Student: The target is the GYD domain-containing protein from Acetobacteraceae, and the binder is an antibody Fv, with a heavy chain (HC) and a light chain (LC). The target sequence is: MPHFMYEWSFTAAQAKALVENPQDREAPARQVVEAFGGRLLCYYFMLGKRDGMLVAEFPDTESAAACSMRVASSGAFTAFRTHALMTSAEAQRSMQKVKAASFAYHPPAG
The starting antibody is: VH: QVQLVQSGAEVKKPGASVKVSCKASGYTFDLKKITWVRQAPGQGLEWMGWITPLVGTTNYAQRLQGRVTMTTDTSTSTAYMELRSLRSDDTAVYYCAREVYIDGGGGAYVLDPWGQGTLVTVSS VL: DIQMTQSPSSLSASVGDRVTITCRASQSIRHNLNWYQQKPGKAPKLLISAYGNLYSGVPSRFSGSGSGTDFTLTISSLQPDDFATYYCQQYYTFPYTFGQGTKLEIK

Co-folded model of the target and the binder:
């Protein structure tokens, strides 16, 4: 199944709520990912420019997008981004295709 | 106590269809995938696919794509598996199972519990 | 699809014996392997989840080990209730695939 990463930043109100009521956020994330046909692979809070990220696999892009839309539309986030990912094995197969090809790319200008 | 109870055995002719039901109790049906697995007589277990009850997302085994439809009725906590264009090699016990994440020692996705199974016999 | 190959396909043993069943994946599945027990006429039951974790209510004589491609189920002292067919199952990627099974019979 293809892999995706979500990354997000909470609104100030949501960040305050978490400090006032410390809780496990991985379990609710797993629930919504599973509801949309995915499987949660990892979940982390982030130190720096974003507040959290997760990696999940989904049966297709449509399922990953639906999950993203449900979560992002909750109003809890100032930013919510979805990234398609490749495993190392998938990237290796792409590299092998390049190595095997005798094709010259002609850029638009020299 | 979590239970999955399946519909009774069926005998079908080649070319017909079968629809097996799986009624869940003891947990929140909407939140967990239902997976279907079949077992031909004297053979091993074959994964058929799953459905998410709340959203209705499905994922089918490629060799069954086009012949299988999985649905749910969340108001009755019941999952259904329909297999069309039956052949003699579709004779099997058909199981439903709940897919759950268990958090312990690194976590895992498992099938627990399983329904009691539904024998479908396809004969001429 | 990831093929799961169990060894042996069947085995006869006596009560009290130590029994070992192996499962090999056609590619690395990391730790994403479960074991199920199935008795004749019954649905499979979860026995061991990933990382060799015993499921609730499973006797401590059962243990699982391995990672990557090679996994082992061990019964340290076989009991009458343990005569069954055992299946490994990977959940690393869909489709989930099962080993062909190992039938454990009383000698």
Where does it sit, and how do we know?

Tutor: Everything here, structures and outcomes alike, is computed: a model's interface predictions, not laboratory measurements. Numbering simply runs along each chain. The modelled site combines a helical stretch of the target (Arg30, Gln31, Glu34, Ala35, Phe36), the turn after it (Gly37, Gly38), strand residues Arg39 and Leu40, and Met1. In CDR-H1, HC Leu31 lies on the target's Gln31, while HC Lys33 covers Gly37 and hydrogen-bonds to Gly38's backbone. In CDR-H2, HC Trp50, Thr52 and Val55 cover the stretch from Ala35 to Gly37, plus Pro59. In CDR-H3, HC Tyr101 meets Arg30, and HC Tyr109 reaches Arg30, Glu34, Arg39 and Leu40. CDR-L3 lies along Met1 and Arg39.

Student: Take LC Phe94Tyr, in CDR-L3, where the phenylalanine rests on the target's Met1. Is the mutation a gain or a loss for binding?

Tutor: Seemingly a gain, by the prediction, so Tyr94 enters the reference. The new side chain still covers Met1 and now also touches the target's Arg39. Elsewhere, HC Lys32 forms a salt bridge with Glu34, and LC Tyr96 hydrogen-bonds to Arg39. Tyrosine keeps the aromatic ring and adds a polar hydroxyl, which probably suits a spot shared by a greasy methionine and a charged arginine.

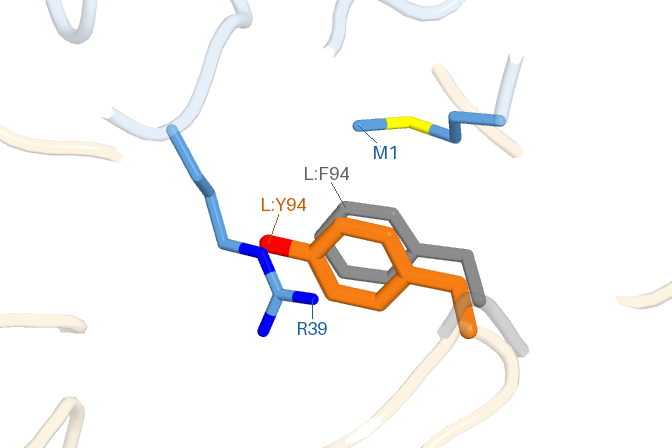
Close-up of LC Phe94Tyr, with the old side chain in gray, the new one in orange, and the target's Met1 and Arg39 in blue. Here and below, any dashes link polar atoms that lie close in one sampled model; a bond that most other predictions lack is treated as absent in the text.

Student: Next is HC Tyr109Ala, in CDR-H3. That tyrosine hydrogen-bonds to the target's Arg30, Glu34 and the backbone of Leu40, and packs against Glu34 and Arg39. Would this design outcompete the reference?

Tutor: No, it would plausibly lose, and by a wide predicted margin, so the reference keeps Tyr109. The model finds no dependable placement for the alanine variant. Alanine has neither the ring nor the hydroxyl, so it probably can't replace any of those contacts.

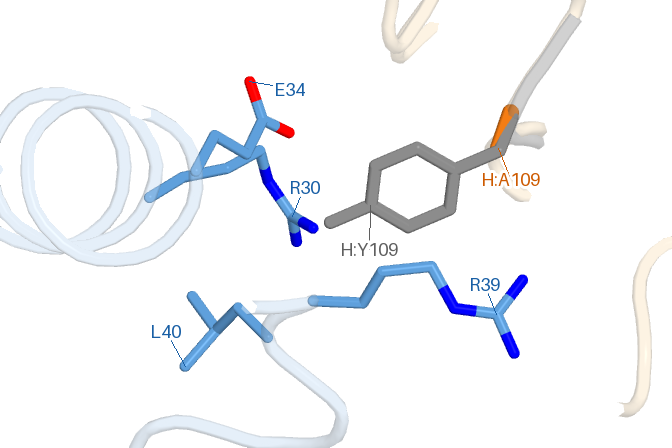
Close-up of HC Tyr109Ala, laid onto the earlier design's pose, with the target's Arg30, Glu34, Arg39 and Leu40.

Student: Does HC Tyr101Ser, also in CDR-H3, strengthen the hold? The tyrosine there lies against the target's Arg30.

Tutor: No, predicted binding gets weaker, and the reference is unchanged. Serine's position isn't reliably modelled. The likely reason is the lost aromatic ring: serine is too small to cover Arg30 as tyrosine does.

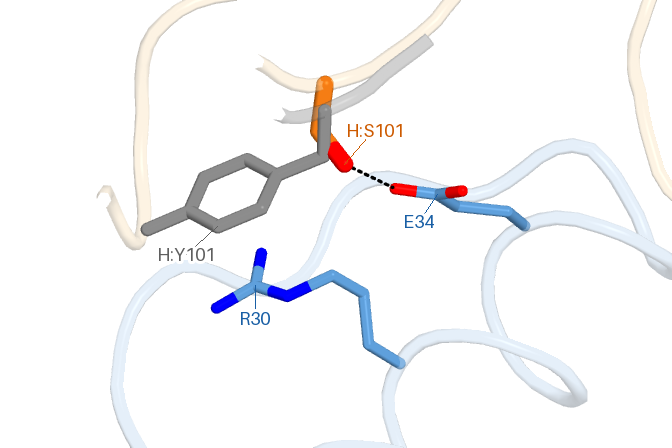
Close-up of HC Tyr101Ser with the target's Arg30 and Glu34.

Student: Now two mutations together: HC Thr52Ala in CDR-H2, where threonine packs on the target's Ala35, and LC Tyr91Phe in CDR-L3, where the residue's backbone hydrogen-bonds to Arg39. Which binds more tightly, this design or the reference?

Tutor: The double mutant, according to the prediction, and both mutations are carried forward. Ala52 makes only light contact with the target's Glu34, Ala35 and Gly37, while Phe91 keeps its backbone hydrogen bond. The visible gain is next door: HC Leu54 now packs on Ala35 and Phe36. That added greasy contact may outweigh what Thr52 gave up, but the two mutations can't be credited separately.

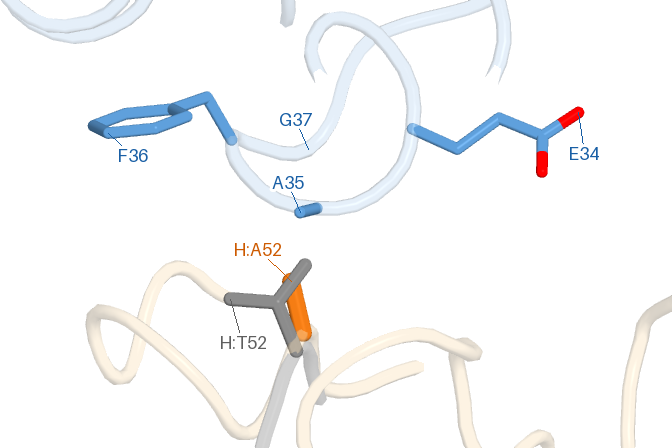
Close-up of HC Thr52Ala with the target's Glu34, Ala35, Phe36 and Gly37.

Student: With the reference changed, HC Tyr101Ser comes round again. How does it compare this time?

Tutor: It is again predicted to bind worse than the reference, so Tyr101 stays. Here serine is placed: it touches the target's Arg30 and hydrogen-bonds to Glu34. Even so, one new polar contact apparently doesn't repay the loss of a large aromatic surface.

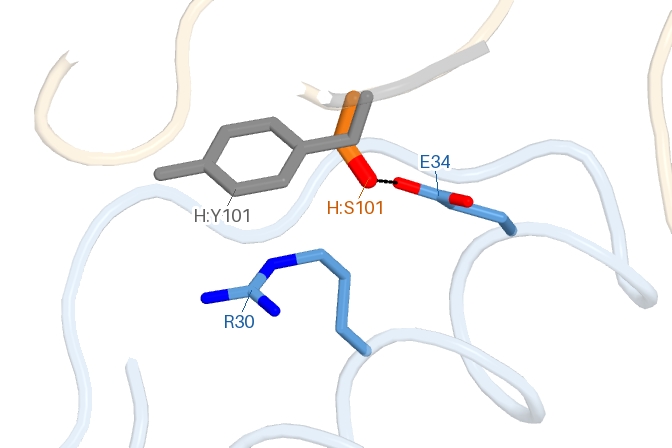
Close-up of HC Tyr101Ser in the updated reference, with the target's Arg30 and Glu34.

Student: HC Tyr109Phe removes only the hydroxyl and keeps the ring. Gain or loss?

Tutor: Seemingly a loss, and a large one in the prediction; the reference stands. The pose can't be trusted in detail, but the chemistry is simple. Phenylalanine can't make the side-chain hydrogen bonds that Tyr109 makes to the target's Arg30, Glu34 and Leu40 backbone, so the ring alone seems insufficient.

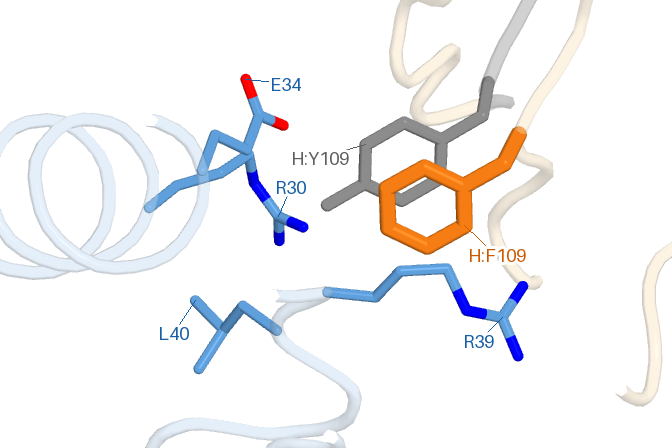
Close-up of HC Tyr109Phe with the target's Arg30, Glu34, Arg39 and Leu40.

Student: In CDR-H1, HC Leu31Ile and HC Lys33Leu arrive together. Leu31 packs on the target's Gln31; Lys33 covers Gly37 and hydrogen-bonds to Gly38's backbone. Would the pair outcompete the reference?

Tutor: No, it would plausibly lose badly, and neither mutation is kept. Neither new side chain gets a confident position. Leucine at 33 can't form lysine's hydrogen bond, which may matter, though the pair doesn't show how much each mutation costs.

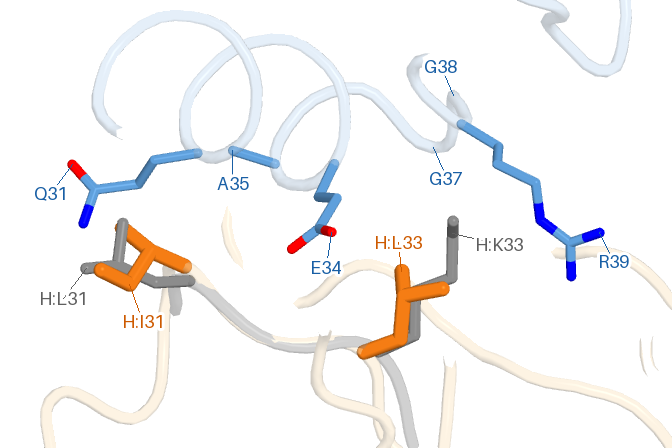
Close-up of HC Leu31Ile and HC Lys33Leu with the target's Gln31, Glu34, Ala35, Gly37, Gly38 and Arg39.

Student: Does HC Lys33Thr, combined with LC Phe91Tyr, strengthen binding? The second restores the starting residue.

Tutor: No, predicted binding becomes far weaker, so Lys33 and Phe91 remain. The model is unsure of both new residues. Threonine is polar but short and uncharged, so it probably can't stand in for lysine; the share due to LC position 91 stays unknown.

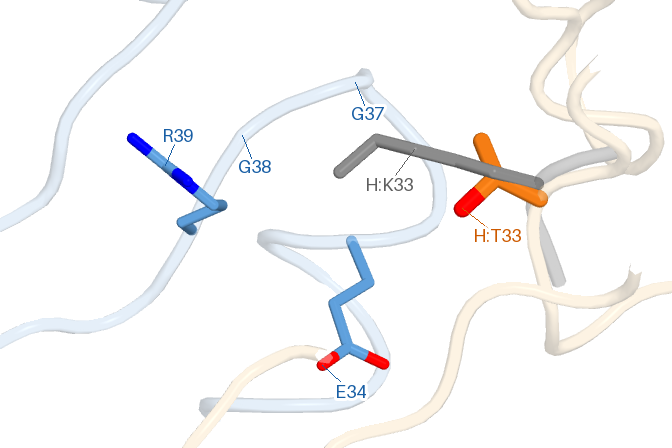
Close-up of HC Lys33Thr with the target's Glu34, Gly37, Gly38 and Arg39.

Student: Compare HC Leu31Val plus HC Tyr101Asp with the reference. One alters the contact with the target's Gln31, the other the contact with Arg30. Which binds more tightly?

Tutor: The reference does, by a large predicted margin, and it is retained. Aspartate might be expected to attract the positively charged Arg30, yet no reliable contact appears. Losing the aromatic ring at 101 may be part of the cost, but the mutations aren't separated here.

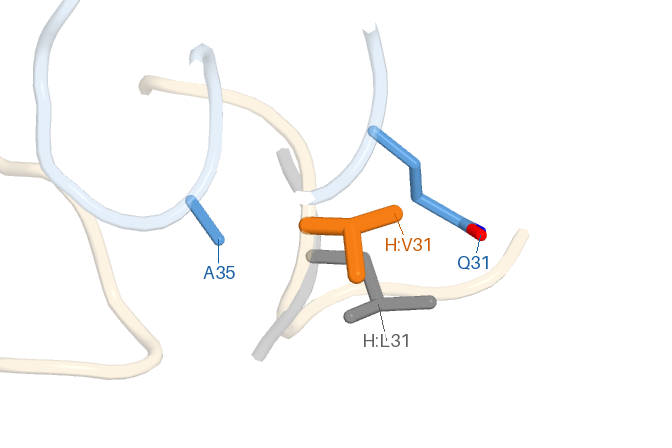
Close-up of HC Leu31Val with the target's Gln31 and Ala35.

Student: Three CDR-H3 mutations follow: HC Val100Asp, HC Tyr101Ser and HC Gly104Asp. Positions 100 and 104 have no steady target contact in the reference. How does the triple mutant fare?

Tutor: It is predicted to bind worse than the reference, so none of the three is adopted. Ser101 again touches the target's Arg30 and hydrogen-bonds to Glu34, while the new aspartates find no steady partner. HC Asp103, already present, now sits near the target's Asp24. Those like charges probably repel, on top of the lost tyrosine ring.

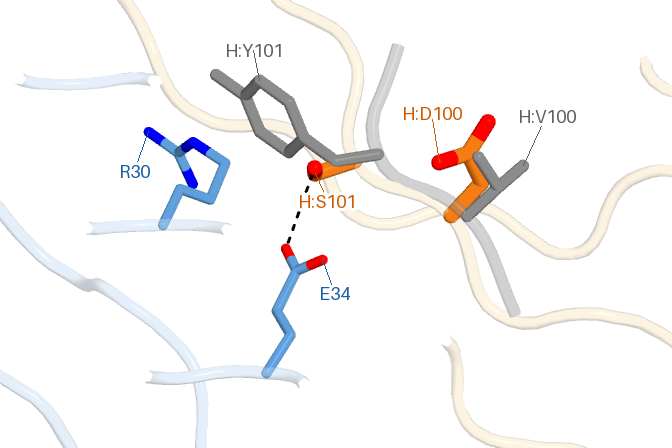
Close-up of HC Tyr101Ser and HC Val100Asp with the target's Arg30 and Glu34.

Student: HC Lys33Asn stands alone, at the residue that meets the target's Gly37 and Gly38. Gain or loss?

Tutor: Seemingly a loss, and a large predicted one; Lys33 stays in the reference. No trustworthy pose emerges for asparagine. It is polar, but shorter than lysine and uncharged, so polarity by itself appears not to be enough here.

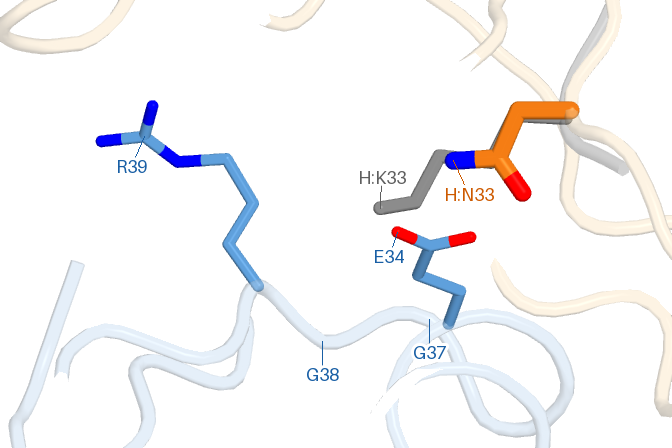
Close-up of HC Lys33Asn, laid onto the earlier design's pose, with the target's Glu34, Gly37, Gly38 and Arg39.

Student: HC Lys32Ser and HC Leu54Ser come as a pair. Lys32 has its salt bridge to the target's Glu34, and Leu54 packs on Ala35 and Phe36. Would this design win?

Tutor: No, it would plausibly lose by a wide margin, leaving the reference as it was. The serines have no well-defined contacts. Serine offers neither a positive charge for Glu34 nor a greasy surface for Ala35 and Phe36, so either loss could contribute.

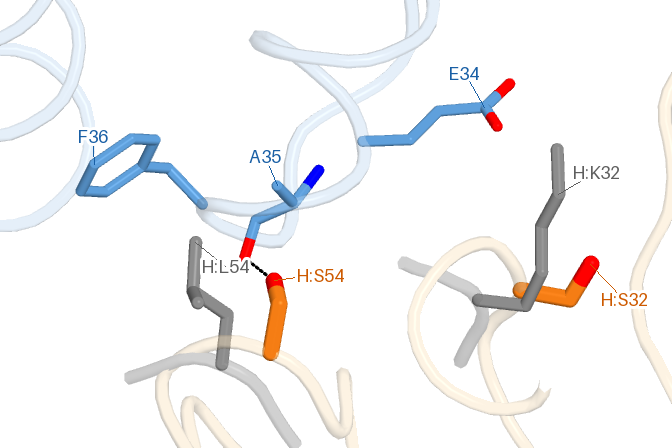
Close-up of HC Leu54Ser and HC Lys32Ser with the target's Glu34, Ala35 and Phe36.

Student: Does pairing HC Lys33Tyr with HC Leu54Val strengthen the hold? One brings a ring to the target's Gly37 and Gly38, the other trims the side chain on Ala35 and Phe36.

Tutor: No, it is predicted to weaken binding greatly, and both original residues stay. Neither replacement is placed with confidence. Tyrosine lacks lysine's charge and valine is smaller than leucine, but the contacts can't say which change hurts more.

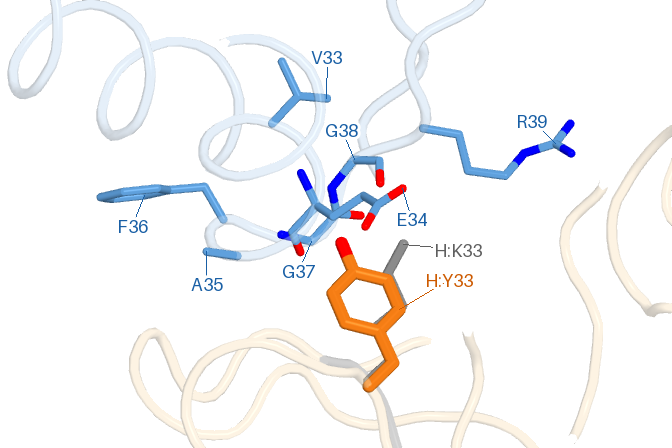
Close-up of HC Lys33Tyr, laid onto the earlier design's pose, with the target's Val33, Glu34, Ala35, Phe36, Gly37, Gly38 and Arg39.

Student: Another triple: HC Asp103Lys, HC Tyr109Trp and LC Thr93Arg. Asp103 has no steady contact, Tyr109 is the hydrogen-bonding residue from before, and Thr93 only grazes the target's Arg39 and Glu57. Which binds more tightly?

Tutor: The triple mutant, by the prediction, and all three mutations join the reference. Lys103 forms a salt bridge with the target's Asp24, as opposite charges should. Trp109 hydrogen-bonds to Glu34 and packs on Arg39 and Leu40. Arg93 contributes little visible contact, and HC Lys32 loses its salt bridge with Glu34. The new charge pair is a plausible source of the gain, but no single mutation can claim it.

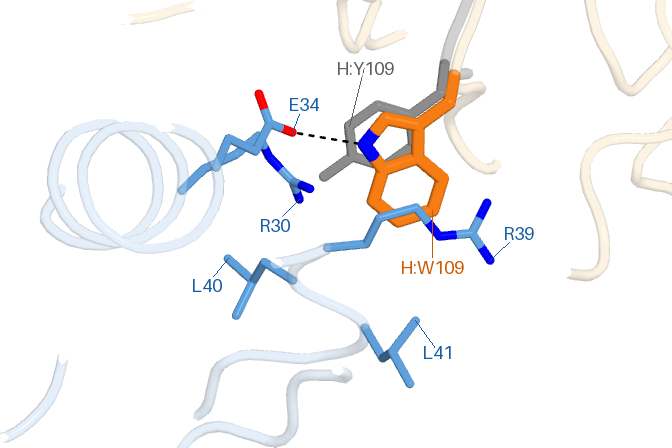
Close-up of HC Tyr109Trp with the target's Arg30, Glu34, Arg39, Leu40 and Leu41.

Student: Following HC Tyr101Val, LC Tyr92Glu and LC Tyr94Phe, how does the binder compare? They alter the contact with the target's Arg30, the residue whose backbone bonds to Arg39, and the ring on Met1 and Arg39.

Tutor: It is predicted to bind far worse than the reference, which doesn't change. None of the three has a settled position. Valine loses the aromatic ring at 101 and phenylalanine loses the hydroxyl at 94, both plausible costs, but the effects can't be divided.

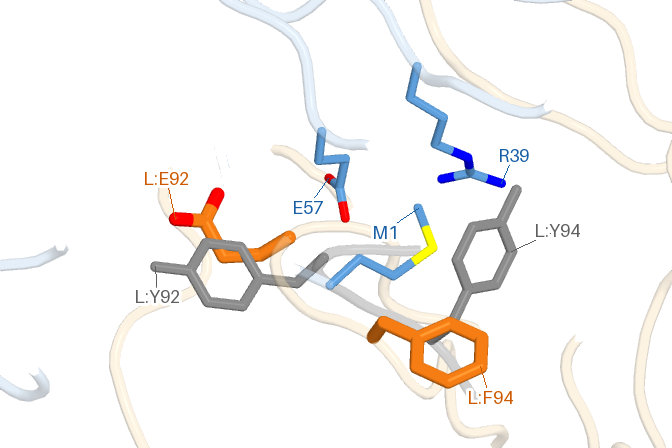
Close-up of LC Tyr94Phe and LC Tyr92Glu with the target's Met1, Arg39 and Glu57.

Student: HC Tyr101Arg, LC Tyr94Gly and LC Tyr96Phe replace three tyrosines, the last of which hydrogen-bonds to the target's Arg39. Gain or loss?

Tutor: Seemingly a heavy loss, as predicted, so all three tyrosines stay. The model gives no firm contacts for the replacements. Arginine would bring a like charge towards the target's Arg30, glycine has no side chain to cover Met1, and phenylalanine can't make Tyr96's hydrogen bond. Any of these may contribute.

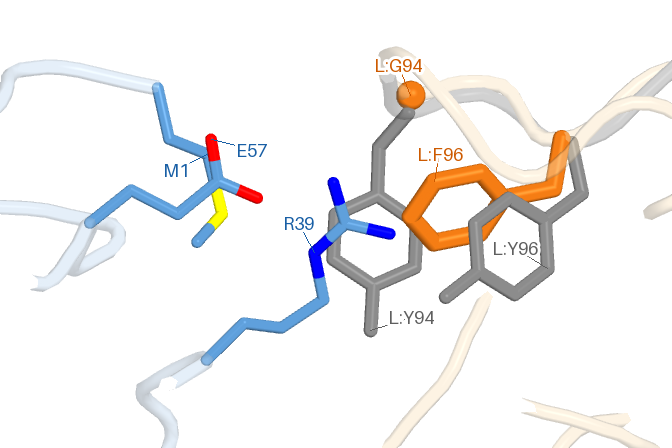
Close-up of LC Tyr94Gly and LC Tyr96Phe, laid onto the earlier design's pose, with the target's Met1, Arg39 and Glu57.

Student: HC Leu31Val returns, now alone. Would it outcompete the reference?

Tutor: No, it would plausibly lose, so Leu31 remains. Val31 shifts its contact from the target's Gln31 to Ala35, and HC Lys32 regains its salt bridge with Glu34. That regained bridge evidently doesn't rescue the predicted binding. Valine's smaller greasy surface may be the reason.

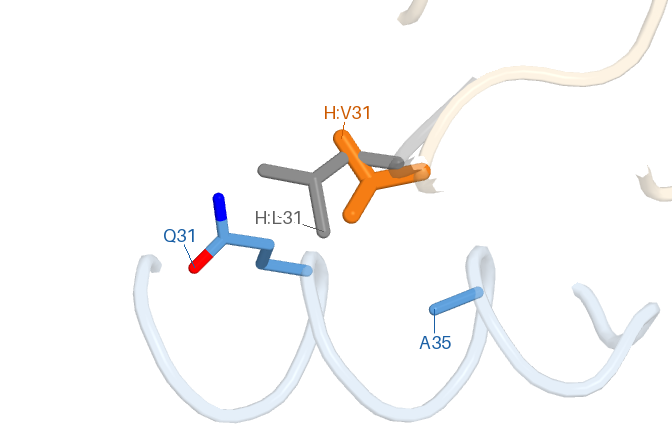
Close-up of HC Leu31Val with the target's Gln31 and Ala35.

Student: Which design stands as the best overall?

Tutor: The one carrying HC Thr52Ala, Asp103Lys and Tyr109Trp with LC Tyr91Phe, Thr93Arg and Phe94Tyr. It is predicted to bind far better than the starting antibody, though the modelled interface is only moderately confident. Its sequence is: VH: QVQLVQSGAEVKKPGASVKVSCKASGYTFDLKKITWVRQAPGQGLEWMGWIAPLVGTTNYAQRLQGRVTMTTDTSTSTAYMELRSLRSDDTAVYYCAREVYIKGGGGAWVLDPWGQGTLVTVSS VL: DIQMTQSPSSLSASVGDRVTITCRASQSIRHNLNWYQQKPGKAPKLLISAYGNLYSGVPSRFSGSGSGTDFTLTISSLQPDDFATYYCQQFYRYPYTFGQGTKLEIK

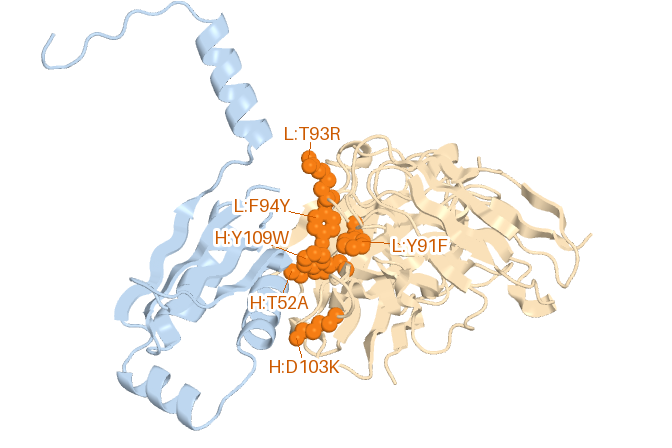
The whole final complex, with the target in pale blue, the binder in pale orange, and the side chains that differ from the start as orange spheres.

Student: So what does this target want from a binder?

Tutor: The predictions favor lysine at HC 33, over the target's Gly37 and Gly38. Asparagine alone fails badly, and leucine, threonine and tyrosine fail in combinations. At HC 109, beside Glu34, Arg39 and Leu40, they favor a large aromatic that can also hydrogen-bond: tyrosine works, tryptophan appears in the best design, and alanine and phenylalanine both lose heavily.

HC 101 favors tyrosine against Arg30. Serine is worse each time, and aspartate, valine and arginine appear only in losing combinations. HC 31 favors leucine over valine; isoleucine was tried only alongside a change at Lys33. Leucine at HC 54 suits Ala35 and Phe36, though its replacements were never tested alone.

On the light chain, tyrosine at 94 suits Met1 and Arg39 better than phenylalanine did at the start. Tyr96's hydrogen bond to Arg39 looks worth keeping, with less certainty. Near Asp24, a positive charge at HC 103 looks sensible and extra negative charge looks risky, but both hints come from combined mutations.

What to avoid, then, is shrinking the aromatic contacts, stripping their hydroxyls, or swapping Lys33 for something merely polar or merely greasy. A single new hydrogen bond or salt bridge doesn't guarantee a better prediction, as Tyr101Ser and Leu31Val both show.